Target, subunit F of the V/A-type H+-transporting ATPase from Saccharopolyspora: MGTVVAIGEWARVQGWGLVGVEIRGGEDAAAVQLSWDSLGDDVSVVILTPAAAEALDHRLDGSALPLVAVMPP

Starting antibody Fv: VH: QVQLVQSGAEVKKPGSSVKVSCKASGYTFAIYAMHWVRQAPGQGLEWIGWIITFFGEIEYNEKFKGKATITADESTNTAYMELSSLRSEDTAVYYCARSSFLSGGAYWGQGTLVTVSS VL: DIQMTQSPSTLSASVGDRVTITCRSSQSLYNEEVKNRLEWYQQKPGKAPKLLIYKASRLQSGVPARFSGSGSGTEFTLTISSLQPDDFATYYCFQNTYYPYTFGQGTKVEVK

Predicted starting complex, target first:
């Protein structure tokens, strides 16, 4: 079973911690990039805020892993 | 390869309802938004709403609240849209479309014609 | 609701022409969360729309490089650098920045 990680602004992602999702910093684009770059091979699903998805941009293109779920705006 | 296959054309009487299905394959159904869009004959496109089952979220265009009900069944990878209290102006082709992460409609179903006539 | 107005409504053109279609929104499509989410679609009779451009200027995979998009805020353009026979169709702009998402009324590109 792989790890689930959430990346984005604290106010939007903090609730995921209550169900065992690891929270990574994402208040701005630089923080999002660092959090994304720190993901280990054990991460199976990443939950992104809409702003985090925008910051990652084309880095989300074409890759099947990890699975990415973007929260609605 | 992503495929969206919709149910067949329907002819309905005013006052009845219709439920259009959109069966998805080739991707993880729950994590992408499924949109519904309509096009009345000879007219432009209108956005109805979307569903994302991973988050348990549905968004409607206010114009279609009370008219359209969007649901999905993850066990069959199928999205549904039900139209109630049908009127002749509900005659249109109804499309499902899957978002990408940064776009609204990368993949489209073939469309379902719903004709409402007495 | 954000109204999307396309011009022209109909455009007559020949193969090889440079074609430009404009789309104007009734309010800015920019916000900090998702930026300018403006898309262009091509539709042929009896077919579903096909995505060409997203995020105002990004070319969708598999779409020919002769298509390009530009603009921000309230004014956006779709350009076809050298019109091909396959490009005679109706084109729609679509904003997915603010709910409800809305389409332009369409621009029909037809044979001169």
């Amino acid at each position: 079973m792989g790890t689930v990680v959430a990346i984005g602004e604290w106010a939007r992602v903090q609730g995921w911690g209550l169900v065992g999702v690891e929270i990574r910093g994402g208040e701005d684009a630089a923080a999002v990039q660092l959090s994304w770059d720190s993901l280990g091979d054990d991460v199976s699903v990443v939950i992104l805020t809409p702003a985090a998805a925008e910051a990652l941009d084309h880095r989300l293109d074409g890759s099947a892993l990890p699975l990415v779920a973007v929260m609605p705006p | 390869q992503v495929q969206l296959v919709q149910s067949g054309a329907e002819v309905k009487k005013p006052g009845s309802s219709v439920k259009v299905s959109c069966k998805a394959s080739g991707y993880t159904f729950a994590i992408y938004a499924m949109h519904w869009v309509r096009q009345a004959p000879g007219q432009g496109l209108e956005w109805i709403g979307w569903i994302i089952t991973f988050f348990g979220e549905i968004e409607y265009n206010e114009k279609f609240k009370g008219k359209a009900t969007i649901t999905a069944d993850e066990s069959t990878n199928t999205a549904y849209m039900e139209l109630s209290s049908l009127r002749s102006e509900d005659t249109a082709v109804y499309y499902c479309a899957r978002s990408s992460f940064l776009s609204g409609g990368a993949y489209w179903g073939q469309g379902t014609l719903v004709t409402v006539s007495s | 609701d954000i109204q999307m107005t396309q011009s022209p409504s109909t455009l007559s053109a020949s193969v090889g022409d440079r074609v430009t279609i404009t789309c104007r929104s009734s309010q800015s499509l920019y916000n900090e969360e998702v930026k300018n989410r403006l898309e262009w679609y091509q539709q042929k009779p009896g077919k579903a729309p096909k995505l060409l451009i997203y995020k105002a200027s990004r070319l969708q995979s598999g779409v020919p490089a002769r298509f390009s998009g530009s603009g921000s805020g309230t004014e956006f353009t779709l350009t076809i650098s050298s019109l091909q026979p396959d490009d005679f169709a109706t084109y729609y702009c679509f904003q997915n920045t603010y709910y409800p998402y809305t389409f332009g009324q369409g621009t029909k590109v037809e044979v001169k």

The target site has a hydrophobic face formed by strand residues Ile47 and Leu67 to Val70, helical Trp16 and Leu60, and loop residues Met71 and Pro72. The heavy-chain loops cover this face, while the light-chain loops meet the target's charged helical residues Arg12 and Glu54 and its loop residue Asp57. Numbering is sequential along each chain, without an antibody scheme. All structures and outcomes are computed predictions, not laboratory measurements.

Once light-chain Tyr99Arg is introduced, the predicted interaction persists essentially unaltered. In CDR-L3, the tyrosine only grazes target Pro73, whereas arginine hydrogen-bonds to its backbone. Heavy-chain Phe54 also reaches target Val45. A bond at the end of the target chain may be too exposed to add much, and the starting design remains the running best.

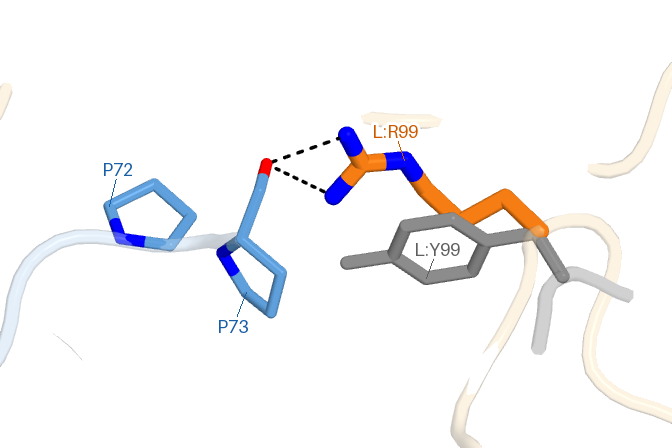
Light-chain Tyr99Arg near target Pro72 and Pro73, with the old side chain gray, the new one orange and target residues blue. Here and below, any dashes link polar atoms that lie close in one sampled model; the text counts only contacts that most of the models share.

Adding heavy-chain Phe101Tyr should make binding tighter, according to the prediction. The CDR-H3 phenylalanine lies against target Leu60, Val68 and Val70. Tyrosine keeps these contacts and adds a hydrogen bond to the Val68 backbone, so its hydroxyl plausibly satisfies a polar group on the strand at no cost in packing. This mutant becomes the running best.

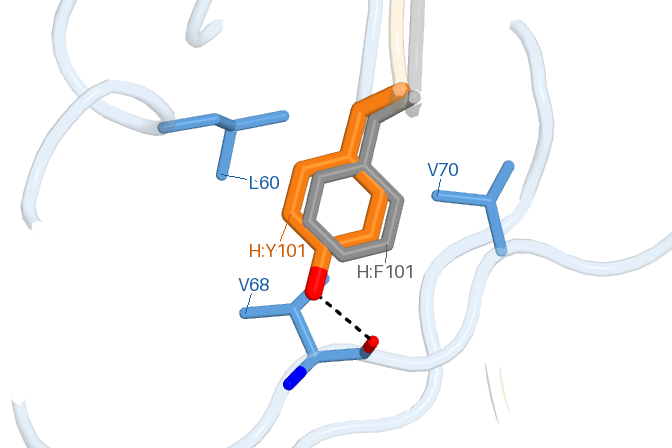
Heavy-chain Phe101Tyr with target Leu60, Val68 and Val70.

From what the model says, heavy-chain Ile31Val likely enhances binding. Both side chains rest on target Leu67 and Ala69 from CDR-H1, so the contacts do not explain the gain, although the shorter valine may fit more easily. The replacement is carried forward.

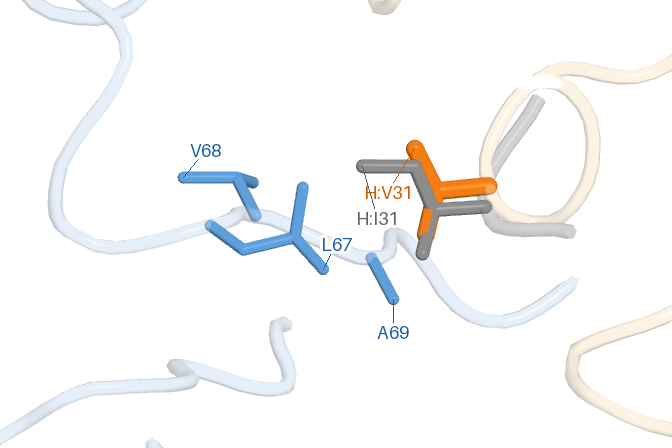
Heavy-chain Ile31Val beside target Leu67, Val68 and Ala69.

Swap in heavy-chain Tyr101Leu and the antibody ends up a weaker predicted binder. Leucine still contacts target Leu60, Val68 and Val70 but cannot hydrogen-bond to the backbone. Heavy-chain Phe54 also loses target Val45, and heavy-chain Leu102 loses target Glu54. These losses may together matter in this design, and tyrosine stays.

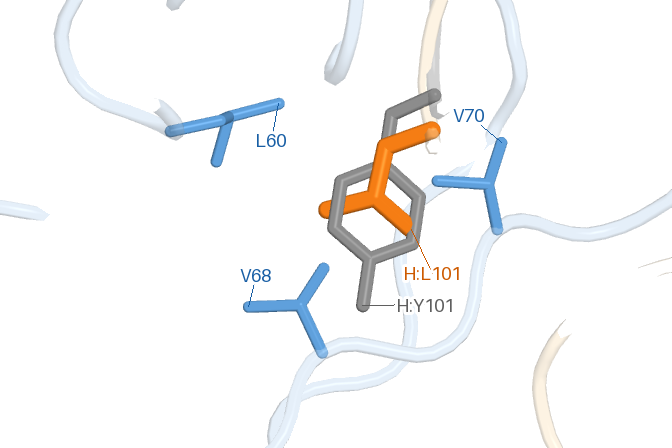
Heavy-chain Tyr101Leu with target Leu60, Val68 and Val70.

The modelled interaction made by the light-chain Arg37Tyr mutant loses strength against the running best. The CDR-L1 arginine forms a salt bridge with target Glu54, which the neutral tyrosine merely brushes, and heavy-chain Leu102 loses the same glutamate. Positive charge appears to suit this acidic helix, so arginine is retained.

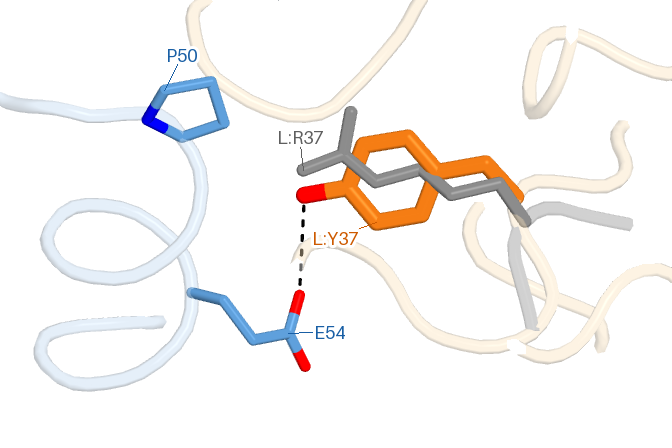
Light-chain Arg37Tyr near target Pro50 and Glu54.

Against the target, heavy-chain Ala33Tyr makes for a better predicted binder. The small CDR-H1 alanine has no consistent contact, whereas tyrosine reaches across to hydrogen-bond with the backbone of target Val70 and Met71. Light-chain Lys35 gains contact with target Glu54, while heavy-chain Val31 loses target Leu67 and heavy-chain Leu102 loses Glu54. The gain may come from filling empty space as well as from hydrogen bonding. This mutant is the new running best.

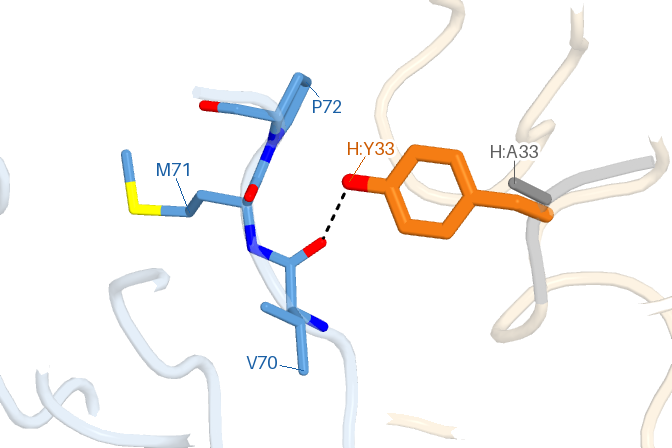
Heavy-chain Ala33Tyr with target Val70, Met71 and Pro72.

Once heavy-chain Phe55Arg is introduced, the predicted interaction weakens sharply. The CDR-H2 phenylalanine nestles among target Trp16, Ile47, Ala69, Val70, Met71 and Pro72. The mutant cannot be placed reliably on the target, so its contacts are unknown, but a charged group probably suits this nonpolar pocket poorly. The replacement is dropped.

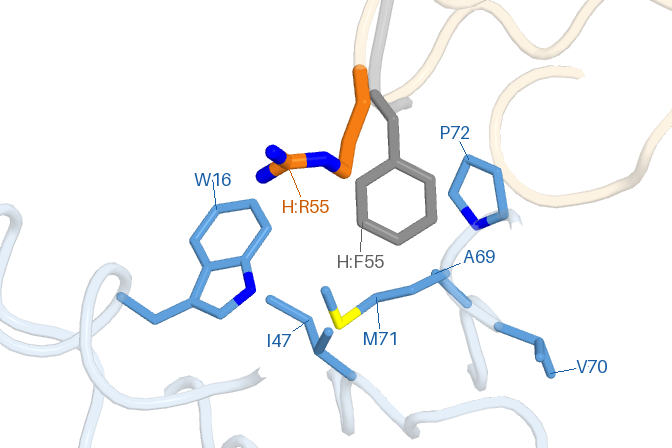
Heavy-chain Phe55Arg, laid onto the earlier design's pose, with target Trp16, Ile47 and Ala69 to Pro72.

Adding heavy-chain Phe55Glu is expected to make binding far weaker. Of the phenylalanine's partners, glutamate keeps only target Trp16. Heavy-chain Tyr101 also loses its packing and hydrogen bond with target Val68, though heavy-chain Leu102 gains target Leu60. With either charge faring badly, the pocket appears to need a large hydrophobic group, and phenylalanine stays.

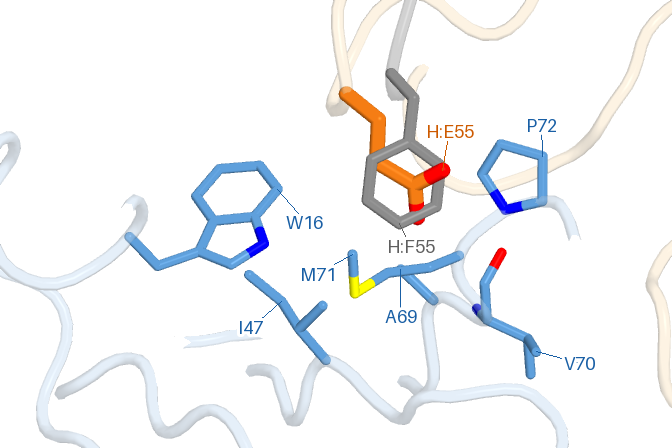
Heavy-chain Phe55Glu with target Trp16, Ile47 and Ala69 to Pro72.

From what the model says, heavy-chain Tyr101Leu, now in the design carrying heavy-chain Tyr33, likely has little effect on binding. Leucine again keeps target Leu60, Val68 and Val70 and gives up the backbone hydrogen bond, but this time no contacts are lost elsewhere. Tyr33 may steady the interface enough to make that bond dispensable. The running best is unchanged.

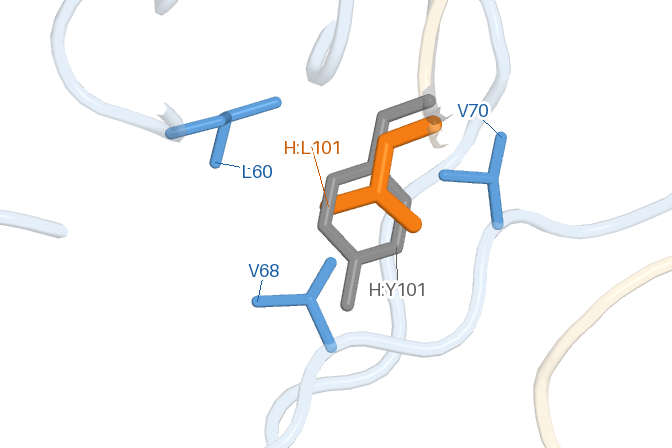
Heavy-chain Tyr101Leu with target Leu60, Val68 and Val70.

Swap in light-chain Tyr30Ser and the antibody is predicted to bind much like the running best. Neither side chain makes lasting contact with the target from this CDR-L1 position, which probably explains the tolerance. Elsewhere, light-chain Val34 gains target Glu54, heavy-chain Leu102 loses target Ala53, and the hydrogen bonds from heavy-chain Tyr33 to target Met71 and heavy-chain Tyr101 to target Val68 disappear. The replacement is not kept.

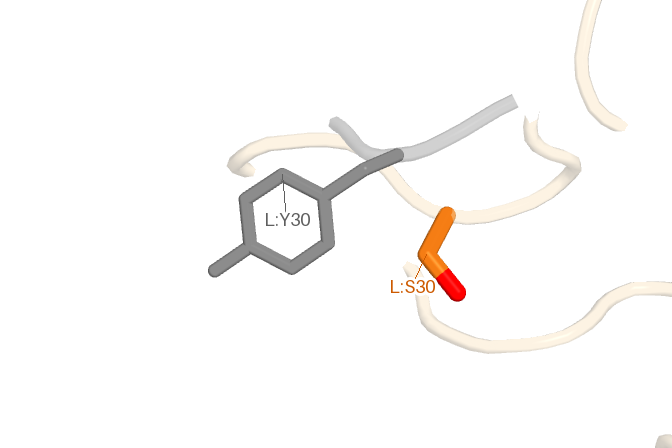
Light-chain Tyr30Ser, with no target residue close enough to be drawn.

The predicted interaction made by the heavy-chain Tyr33Glu mutant loses a great deal of strength against the running best. Glutamate gives up the backbone bonds to target Val70 and Met71 and finds no stable partner. CDR-H3 contacts also shift: heavy-chain Tyr101 loses its bond to target Val68, and heavy-chain Leu102 trades target Ala53 and Asp57 for Leu60. An unpaired carboxylate beside backbone carbonyls and nonpolar side chains is probably costly, and tyrosine stays.

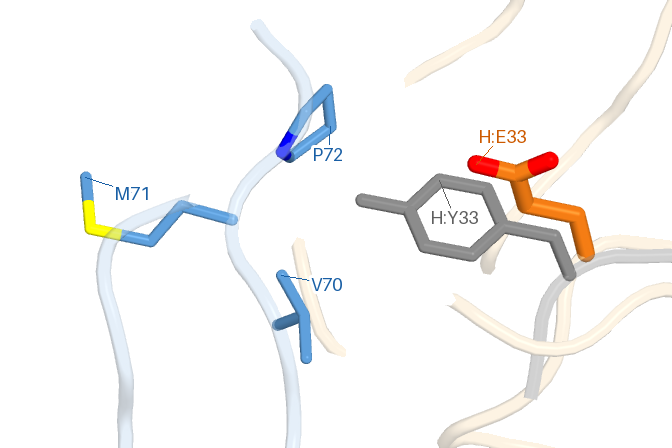
Heavy-chain Tyr33Glu with target Val70, Met71 and Pro72.

Against the target, heavy-chain Tyr101Ile makes for an essentially unchanged binder in the prediction. Isoleucine holds target Leu60 and Val68 but loses Val70 and the backbone hydrogen bond. As with leucine, hydrophobic packing seems sufficient in this design. The running best stands.

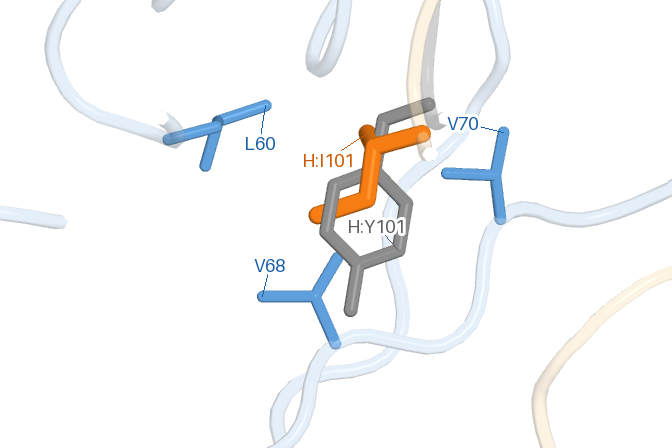
Heavy-chain Tyr101Ile with target Leu60, Val68 and Val70.

Once heavy-chain Tyr33Leu is introduced, the modelled interaction persists at about the same strength. Leucine forms no bonds to target Val70 or Met71 and only skims Pro72. Heavy-chain Val31 and Leu102 regain target Leu67 and Glu54, respectively, while light-chain contacts with target Pro50, Ala51 and Glu54 thin out. Uncharged bulk may matter more here than hydrogen bonding. The replacement is not adopted.

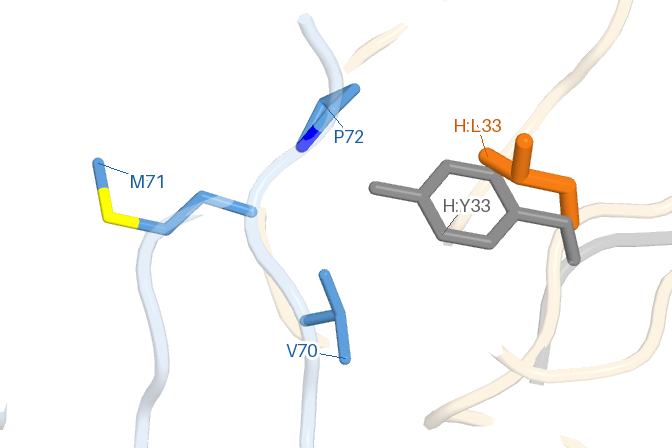
Heavy-chain Tyr33Leu with target Val70, Met71 and Pro72.

Adding heavy-chain Tyr33Phe should leave predicted binding little different. Without the hydroxyl, the ring loses the backbone bonds and leans on target Pro72. The same heavy-chain contacts return as with leucine, while light-chain Lys35 loses target Glu54 and light-chain Arg58 loses target His58. Packing appears able to substitute for the hydrogen bonds, but with no gain, tyrosine remains.

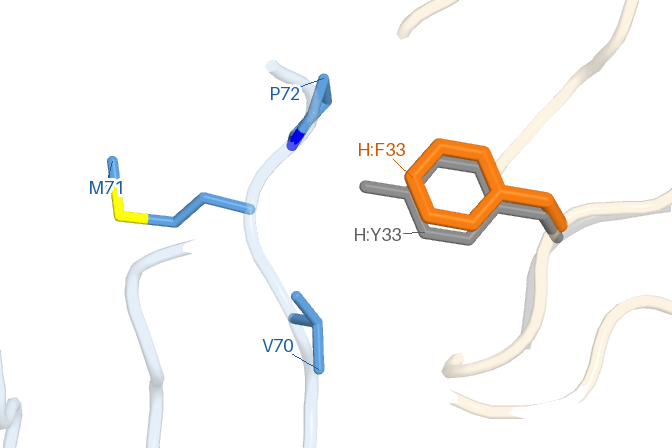
Heavy-chain Tyr33Phe with target Val70, Met71 and Pro72.

From what the model says, light-chain Lys55Glu likely diminishes binding. The CDR-L2 lysine forms salt bridges with target Glu54 and Asp57, whereas glutamate puts a like charge beside them. Light-chain Glu33, Val34 and Lys35 also lose target Ala51, Pro50 and Glu54, respectively. Repulsion probably loosens this side of the interface, and lysine is retained.

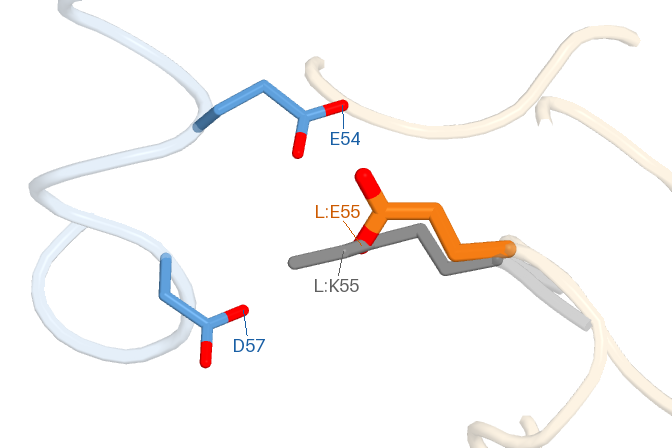
Light-chain Lys55Glu with target Glu54 and Asp57.

The best design overall carries heavy-chain Ile31Val, Ala33Tyr and Phe101Tyr. It is predicted to bind far better than the starting design, with a confidently modelled interface.

Final sequence: VH: QVQLVQSGAEVKKPGSSVKVSCKASGYTFAVYYMHWVRQAPGQGLEWIGWIITFFGEIEYNEKFKGKATITADESTNTAYMELSSLRSEDTAVYYCARSSYLSGGAYWGQGTLVTVSS VL: DIQMTQSPSTLSASVGDRVTITCRSSQSLYNEEVKNRLEWYQQKPGKAPKLLIYKASRLQSGVPARFSGSGSGTEFTLTISSLQPDDFATYYCFQNTYYPYTFGQGTKVEVK

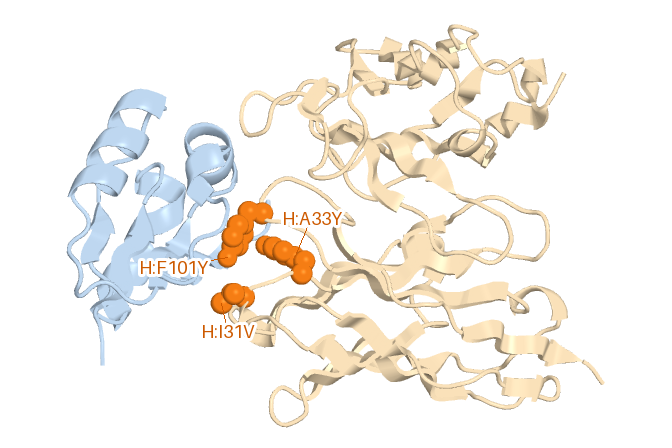
The final complex, with the target pale blue, the binder pale orange and side chains that differ from the start as orange spheres.

The predictions favor hydrophobic heavy-chain residues over the target's strands and positive light-chain residues beside its acidic patch. Heavy-chain Phe55 appears central, filling the pocket around target Trp16, Ile47 and Ala69 to Pro72. Heavy-chain position 33 favors a large uncharged residue: tyrosine reaches the target backbone, and phenylalanine or leucine does about as well. Heavy-chain position 101 suits tyrosine against target Leu60, Val68 and Val70, with leucine or isoleucine tolerated in the design carrying Tyr33. At heavy-chain position 31, valine is preferred to isoleucine.

Light-chain Arg37 and Lys55 are best kept positive, to pair with target Glu54 and, for the lysine, Asp57, while light-chain positions 30 and 99 tolerate the replacements tested. The predictions argue most strongly against either charge at heavy-chain position 55 and glutamate at heavy-chain position 33, and also against neutralizing or reversing the charges that face target Glu54.